A minibinder against the ribosomal processing protease Prp

The binder covered a largely helical face of Prp, a ribosomal processing cysteine protease from a Clostridiaceae bacterium. Small and nonpolar side chains made up much of this surface, while adjoining loops contributed an arginine and a tyrosine.

Target sequence: MIEVRVSKWGGVCSLVVEGHAGAAPKGRDIVCAAASALVYALDGTLRAFGAVVEGGLSPGRAVIRCGDNDRVRTAFLVAAVGFAQLQASYPQFVRASFEGLSC

Starting minibinder, 93 residues: SSETVSVTNKLYLVKTTKDEDGNETEEKYEYPLTKEGLDEMGKKYEELLDDEDAEVSVVLTAKATDEDGNTITATATLDPDGNATTTAEEESS

Modelled complex:
Amino acid sequence: MIEVRVSKWGGVCSLVVEGHAGAAPKGRDIVCAAASALVYALDGTLRAFGAVVEGGLSPGRAVIRCGDNDRVRTAFLVAAVGFAQLQASYPQFVRASFEGLSC
Amino acid sequence: SSETVSVTNKLYLVKTTKDEDGNETEEKYEYPLTKEGLDEMGKKYEELLDDEDAEVSVVLTAKATDEDGNTITATATLDPDGNATTTAEEESS
């Protein structure tokens, strides 16, 4: 199970992704690959904005935190939509929750 | 302000193969981020990985367009070694 939390709290946007889908053997798990791609797309977008990005990306756990503004909120919304689509496609492997993002 | 954003996510499998002359060729297979798309992508991924002479990357392109026509396009490429390359582009219209 991949667990995803996308939130906005106290002027900070956060993404936390933990776990593994288990849809296929490691290295052949397209659900894990898609989740990883969404995480890295968010990280790259924030860095292209010149934003200060905090957290860490490691196997089985990703944390991205960034100070809230219009561009940052949009980037996190894009990630949230992607994870919502992934959850809708594979509810047995992906669980996502969204707090404080009301776009 | 009102925040209406149109989001499109696309996934790709990119197979890179060297031919007999040493030239690299690239084949792209595009999938929507849906159950049907990911199911087909997963089947294709297994097929492409059976080619020992090929390298297969997973790519996501995410595009967001706001009501004013401003766009953000982000691309993440995951190579077979687990390394990621990212690009992002912002454009106003």
């Amino acid at each position: 199970m991949i667990e995803v939390r996308v939130s906005k709290w106290g002027g900070v946007c956060s993404l936390v992704v933990e776990g593994h889908a288990g849809a296929a053997p490691k290295g052949r798990d397209i659900v894990c690959a898609a989740a990883s791609a969404l995480v890295y797309a968010l990280d790259g977008t924030l860095r292209a904005f010149g934003a200060v990005v905090e957290g860490g990306l490691s196997p089985g756990r990703a944390v991205i935190r960034c100070g809230d503004n219009d561009r940052v909120r949009t980037a996190f919304l894009v990630a949230a939509v992607g994870f919502a689509q992934l959850q809708a496609s594979y509810p047995q492997f992906v669980r996502a929750s969204f707090e404080g993002l009301s776009c | 302000s009102s925040e209406t954003v149109s989001v499109t996510n696309k996934l790709y499998l990119v197979k890179t193969t060297k031919d007999e002359d040493g030239n690299e060729t690239e084949e792209k297979y595009e999938y929507p981020l849906t159950k049907e798309g990911l199911d087909e992508m997963g089947k294709k991924y297994e097929e492409l990985l059976d080619d020992e002479d090929a390298e297969v990357s997973v790519v996501l392109t995410a595009k967001a367009t706001d009501e004013d026509g401003n766009t953000i396009t982000a691309t993440a490429t995951l190579d077979p070694d687990g390394n990621a390359t990212t690009t992002a582009e912002e454009e106003s219209s």

All structures and binding outcomes here were computed, with no measurements behind them. Each step modified the running best. Substituted residues belong to the binder, and their contact partners to the target.

The first step combined Leu33→Phe, Ala84→Pro and Ala88→Val. Leu33 had touched Gly82 and Gln85, Ala84 Tyr40, and Ala88 Thr45. The predicted result was a large gain over the starting design, and all three were carried forward. Phe33 additionally reached Leu86, Val88 reached Ala48, and binder Thr86 gained a hydrogen bond to the Tyr40 backbone. Fuller nonpolar coverage probably helped, although no single substitution could be credited.

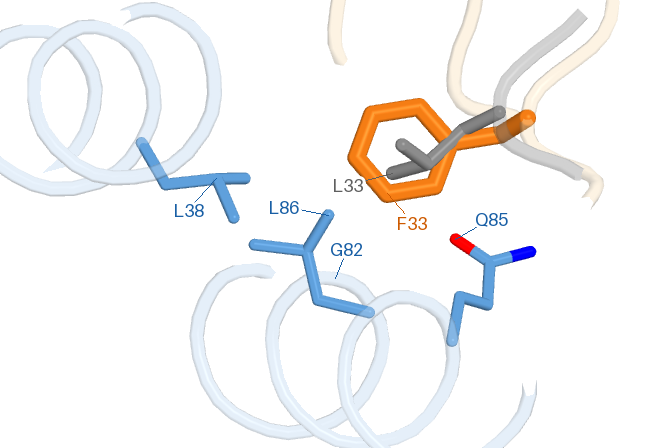
Leu33→Phe beside target Leu38, Gly82, Gln85 and Leu86, with the old side chain gray, the new orange and target residues blue. The close-ups each come from a single predicted structure, whose polar contacts are dashed; the discussion ignores those that don't recur across predictions.

Lys35→Gln, Leu38→Phe and Leu49→Trp changed helix residues resting on Ser89, Tyr90 and Arg28, respectively. Predicted binding deteriorated sharply. Phe38 met Gln85, Leu86 and Ser89, but hydrogen bonds from binder position 35 to Ser89 and binder Asp39 to Tyr90 disappeared, suggesting that added bulk had shifted the helix.

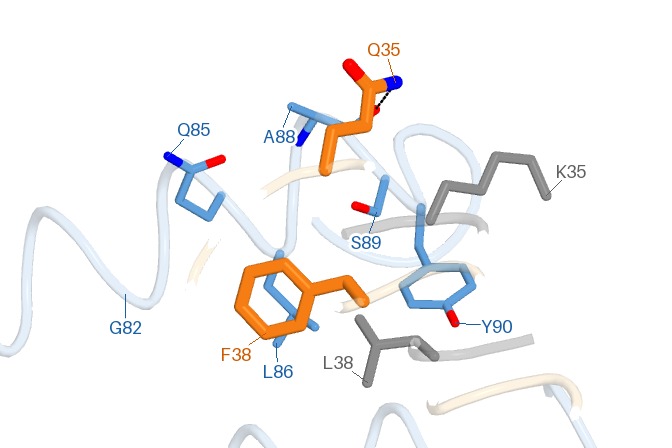
Leu38→Phe and Lys35→Gln near target Gln85, Leu86, Ser89 and Tyr90.

Next came Lys35→Gln, Glu46→Tyr and Glu90→Tyr. Lys35 and Glu46 had made backbone hydrogen bonds to Ser89 and Arg28, and Glu90 a salt bridge to Arg71. The variant was modelled as a much looser binder. Tyr90 of the binder found no steady partner, and binder Asp50 lost its bridge to Arg28, so lost charge pairing may have contributed.

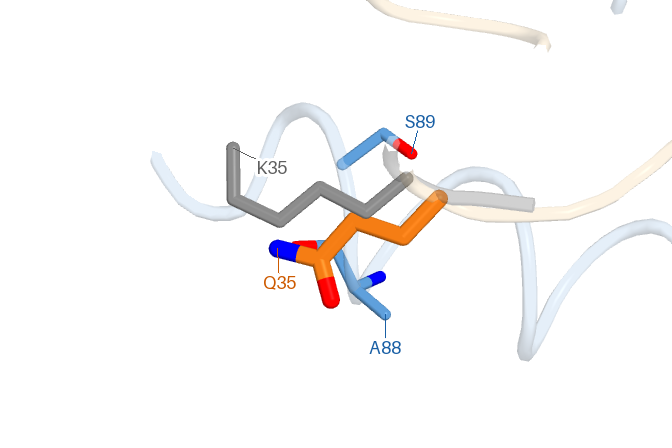
Lys35→Gln near target Ala88 and Ser89, with the old binder laid onto the new pose.

Glu3→Arg, Lys35→His and Glu90→Lys replaced a residue without steady contacts and the partners of Ser89 and Arg71. Binding was expected to be far weaker than the running best's. Lys90 touched Phe49 but placed a positive charge near Arg71, a plausible repulsion, and binder Asp39 lost a hydrogen bond to Tyr90.

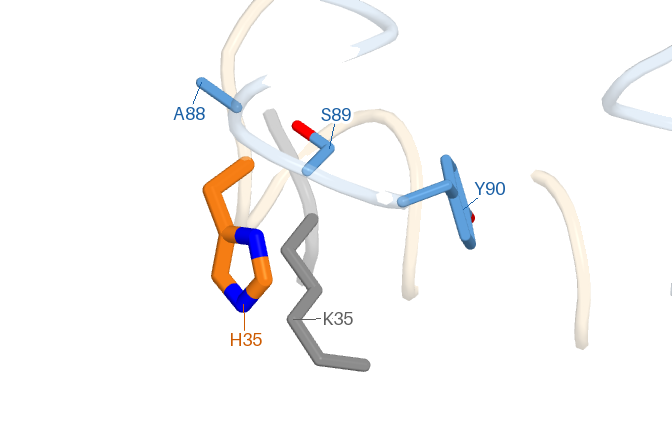
Lys35→His near target Ala88, Ser89 and Tyr90.

Glu46→Asn, Leu78→Lys and Val88→Ile followed. Glu46 had bonded to Arg28, Leu78 had covered Ala33 and Tyr40, and Val88 Thr45 and Ala48. The set was predicted to reduce affinity. Asn46 and Ile88 kept their partners, whereas Lys78 lost Ala33 and binder Ala76 lost Ala37. A charged side chain probably suited this alanine patch poorly.

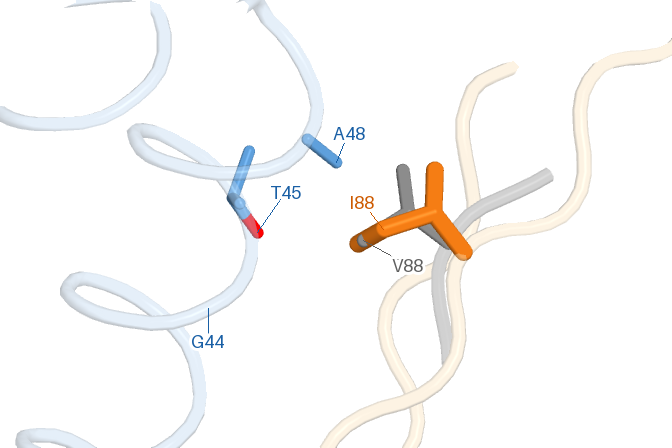
Val88→Ile against target Gly44, Thr45 and Ala48.

Asn9→Leu, made alone, replaced a first-strand residue hydrogen-bonded to Gln85. The computed result was a gain in binding, and the variant became the running best. Leu9 lay against Val81, suggesting that nonpolar contact was worth more here than a hydrogen bond for which water could compete.

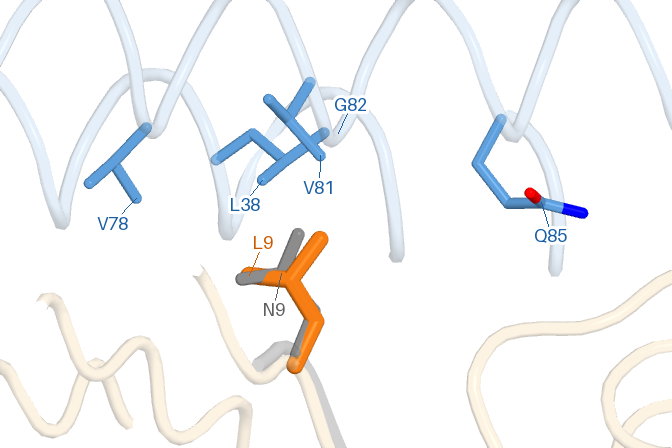
Asn9→Leu among target Leu38, Val78, Val81, Gly82 and Gln85.

Leu49→Val, Leu60→Gln and Ala74→Val came together. Leu49 had touched Arg28, Leu60 had covered target Ala37 and Leu38, and Ala74 had grazed Ala41 and Thr45. Modelled binding deteriorated greatly. The binder could not be placed reliably, leaving no contacts to interpret, though burying a polar glutamine may have been costly.

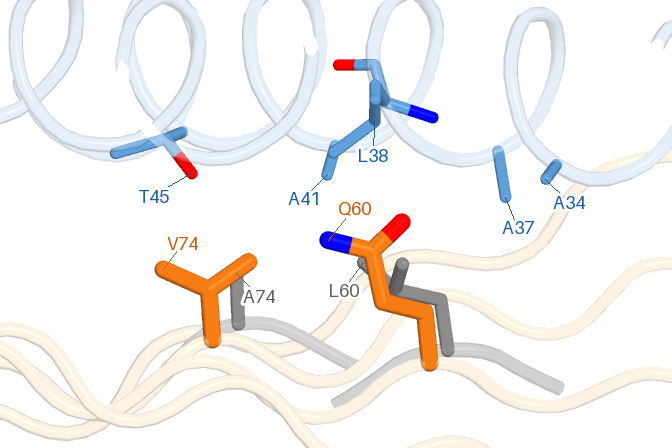
Leu60→Gln and Ala74→Val with target Ala37, Leu38, Ala41 and Thr45.

Lys35→Gln was then joined by Tyr45→Trp and Thr86→Ile. Lys35 had met Ser89, Tyr45 Arg28 and Ile30, and Thr86 Gly44 and the Tyr40 backbone. A looser binder was predicted. Trp45 spread onto Gly27, Asp29 and Ala33, but Ile86 lacked threonine's hydrogen bond to Tyr40, a loss that perhaps outweighed the wider contact.

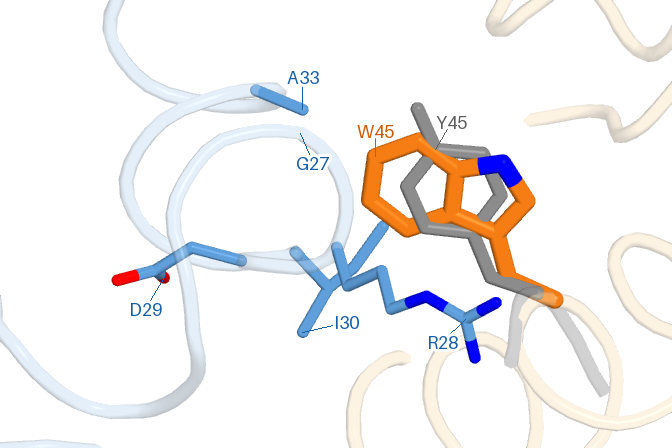
Tyr45→Trp beside target Gly27, Arg28, Asp29, Ile30 and Ala33.

Glu3→Val, Leu60→Met and Ala62→Leu altered residues lying, respectively, near target Asp70, against Ala37 and Leu38, and just within reach of Val78. Expected binding was much weaker. Met60 added Ala34 and Leu62 pressed on Val78, but binder Val7 and Leu9 both left Val81, as though larger side chains had propped the sheet away.

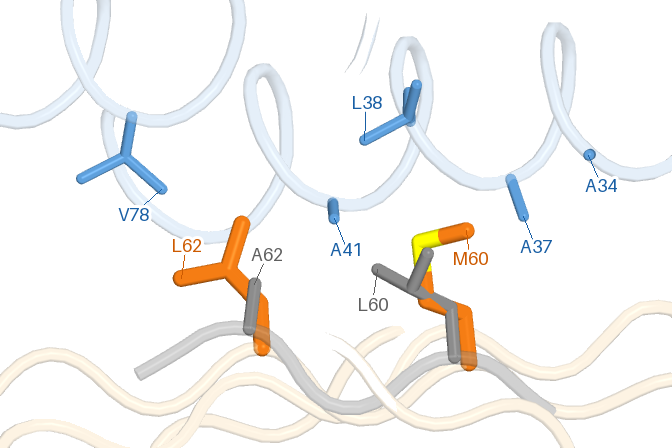
Leu60→Met and Ala62→Leu facing target Ala34, Ala37, Leu38 and Val78.

Val58→Ile, Leu60→Ala and Glu90→Asp changed the partners of target Ala33, of Ala37 and Leu38, and of Arg71. The combination was computed to be strongly affinity-reducing. Ile58 added Ile30 and Asp90 kept the salt bridge, but Ala60 only grazed Ala37, probably leaving a hollow.

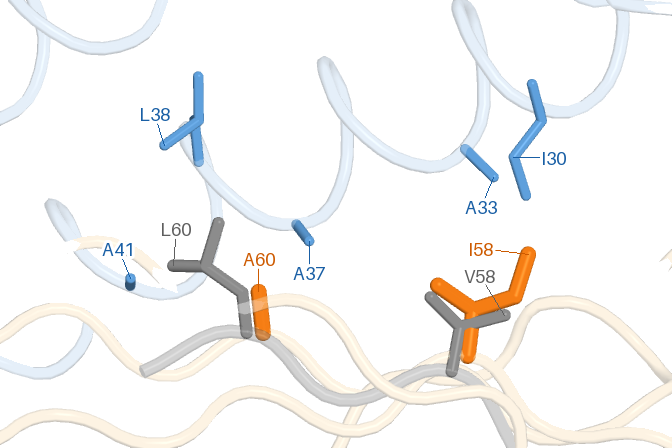
Val58→Ile and Leu60→Ala facing target Ile30, Ala33, Ala37 and Leu38.

Another step combined Glu3→Val, Glu46→Asp and Thr86→Leu. Glu3 had lain near Asp70, Glu46 had brushed Ala24 and Arg28, and Thr86 had engaged Tyr40 and Gly44. The prediction was a large loss of binding. Leu86 touched Tyr40 but gave up the hydrogen bond and Gly44, and binder Leu9 left Val81. A small hydroxyl-bearing residue may have fitted position 86 better.

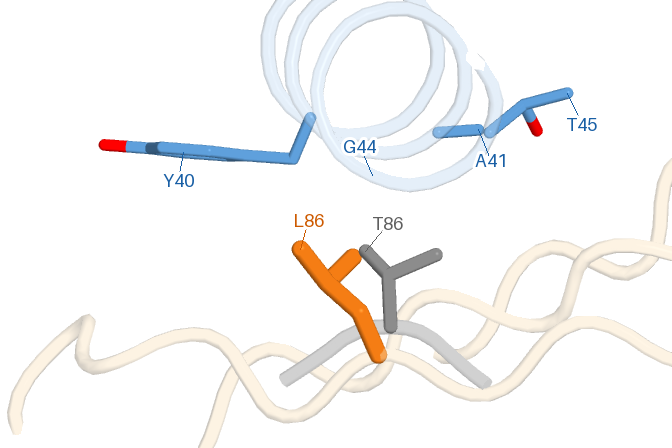
Thr86→Leu against target Tyr40, Ala41, Gly44 and Thr45.

Asp50→Tyr replaced a helix residue salt-bridged to Arg28. Predicted binding persisted essentially unchanged, and the running best stood. Tyr50 made no lasting contact, implying that the bridge had contributed little, as is common for ion pairs exposed to water.

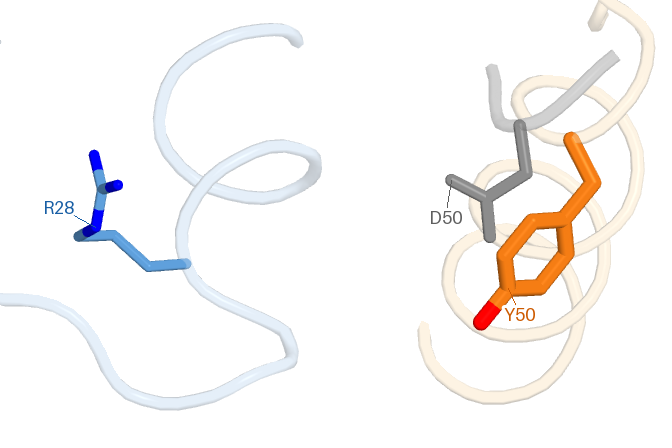
Asp50→Tyr beside target Arg28.

Met41→Phe changed a helix residue resting on Ile30. The variant was modelled as a far looser binder. No reliable arrangement of the complex emerged; possibly a rigid ring could not fit where flexible methionine had.

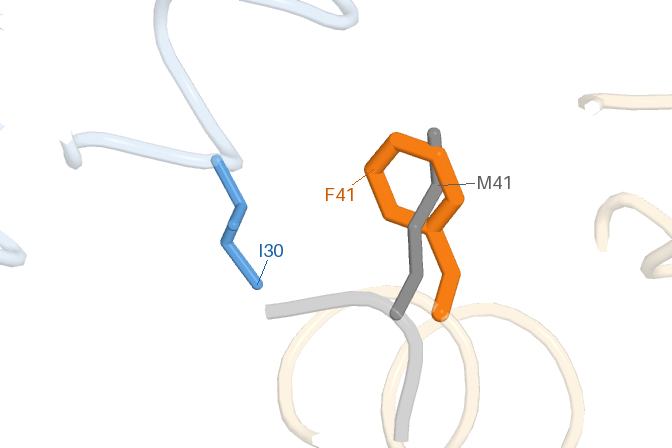
Met41→Phe with target Ile30.

Asp39→Thr altered the helix residue hydrogen-bonded to Tyr90. Binding was expected to be much weaker than the running best's. Thr39 retained those hydrogen bonds, so the contacts did not explain the result.

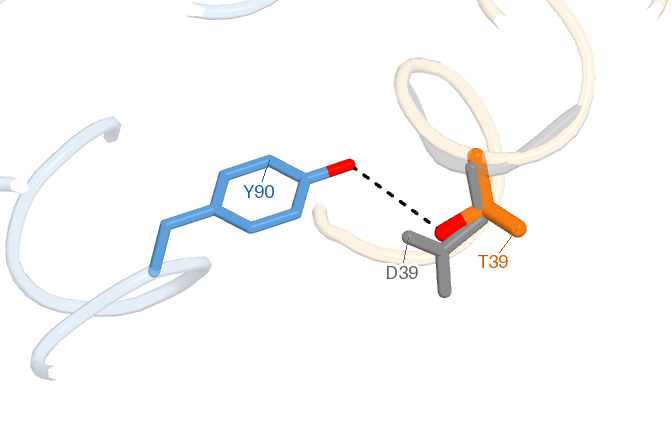
Asp39→Thr beside target Tyr90.

Val7→Ile enlarged a first-strand residue lying on Val78 and Val81. It was predicted to be roughly affinity-neutral and was not retained. Ile7 also reached Leu77, so the extra carbon apparently found room but brought little benefit.

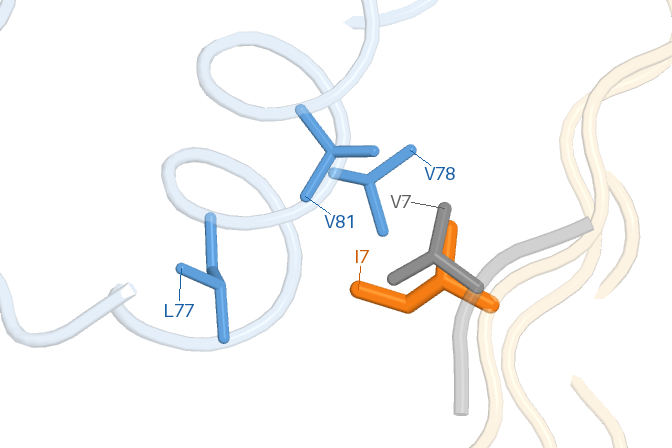
Val7→Ile against target Leu77, Val78 and Val81.

Lys35→Tyr, made alone, changed the residue that lay on Ser89 and bonded to it through the backbone. The computed result was a large loss of binding. Tyr35 still touched Ser89, but that bond vanished, as did those from binder Asp39 to Tyr90. The ring may have unseated this end of the helix.

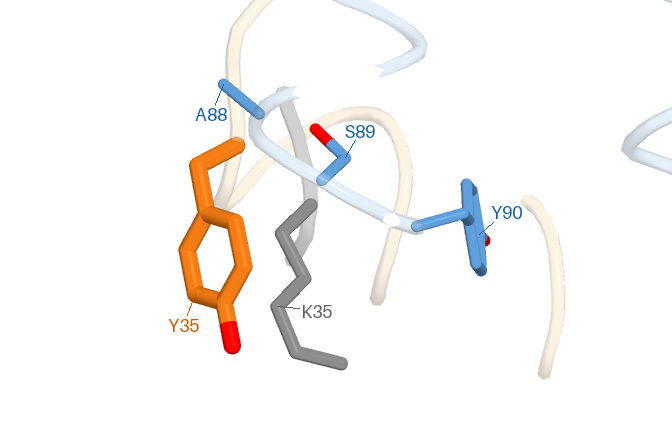
Lys35→Tyr near target Ala88, Ser89 and Tyr90.

Val5→Leu lengthened a loop residue that had skimmed Thr74 and Leu77. Modelled binding stayed about the same, and valine was kept. Leu5 met Thr74 more fully, a contact that seemed to matter little.

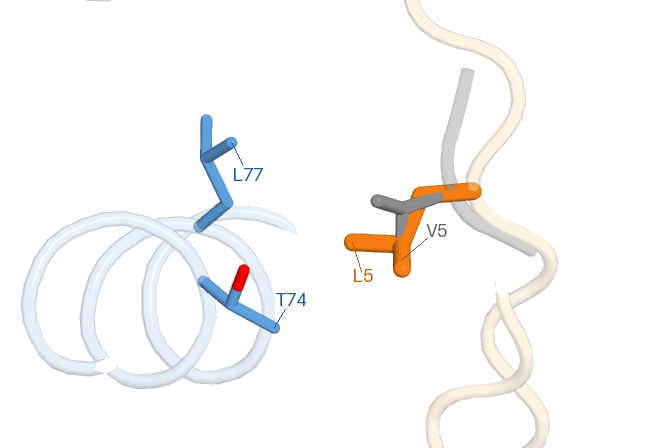
Val5→Leu near target Thr74 and Leu77.

Lys35→Glu, Glu46→Ile and Ala76→Gln were evaluated together. Lys35 had met Ser89, Glu46 had brushed Ala24 and Arg28, and Ala76 had sat among Ala37, Tyr40 and Ala41. A much looser binder was predicted. Gln76 kept the same neighbours and Ile46 leaned on Arg28, while binder Asp39 lost a hydrogen bond to Tyr90. Crowding at position 76 or charge reversal at 35 could have been responsible.

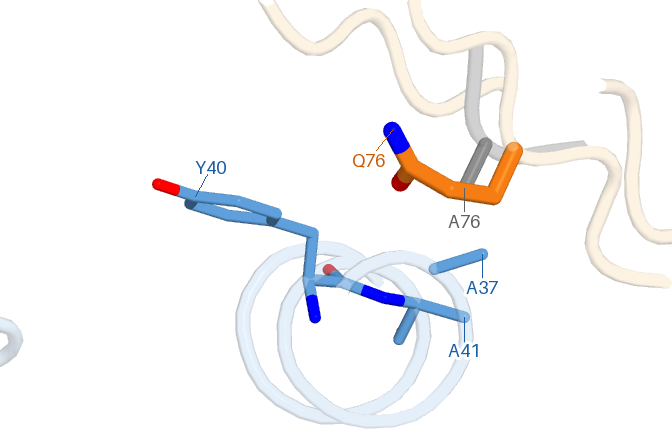
Ala76→Gln among target Ala37, Tyr40 and Ala41.

Leu9→Ile, Met41→Leu and Gly42→Glu changed residues that had touched Val81, rested on Ile30 and grazed Ile30, respectively. The set was computed to reduce affinity. Each kept its partner, but binder Tyr45 lost Ile30 and binder Asp39 lost its backbone bond to Tyr90. Glu42, now against Ile30, may have displaced the helix.

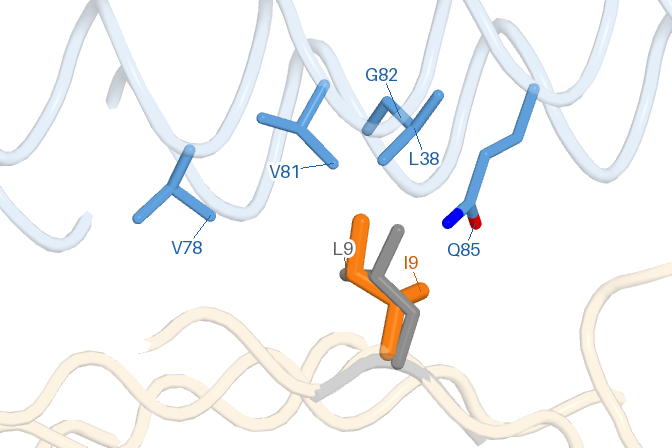
Leu9→Ile among target Leu38, Val78, Val81, Gly82 and Gln85.

The best design overall carried Asn9→Leu, Leu33→Phe, Ala84→Pro and Ala88→Val. It was predicted to bind far better than the start, with a confidently modelled interface.

Final sequence: SSETVSVTLKLYLVKTTKDEDGNETEEKYEYPFTKEGLDEMGKKYEELLDDEDAEVSVVLTAKATDEDGNTITATATLDPDGNPTTTVEEESS

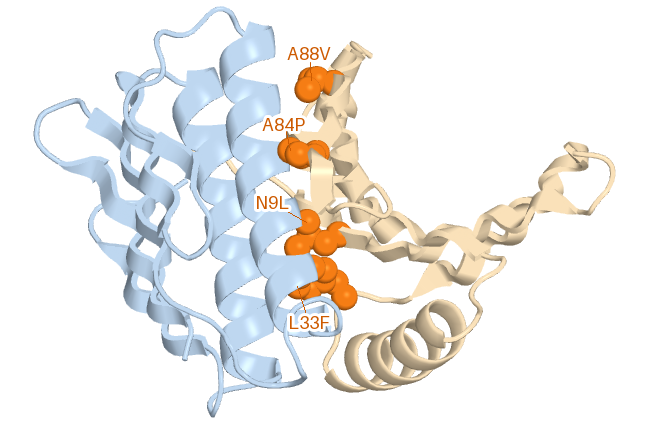
The final complex, with the target pale blue, the binder pale orange and side chains differing from the start as orange spheres.

The predictions favored closely fitted nonpolar side chains over the target's helices: binder Leu9 on Val81, Leu60 on target Ala37 and Leu38, Ala76 and Leu78 around Tyr40, and, as a group, Phe33, Pro84 and Val88. They also favored flexible Met41 against Ile30, Lys35 and Asp39 bonding to Ser89 and Tyr90, Thr86 bonding to the Tyr40 backbone, and acidic Glu90 opposite Arg71. Of these preferences, only those at binder positions 9, 35, 39 and 41 were tested singly. The predictions argued against placing polar groups on the alanine-rich patch, resizing Leu60, or introducing aromatic rings at 35 and 41, while slightly larger side chains at 5 and 7 and loss of the Asp50 salt bridge made little difference.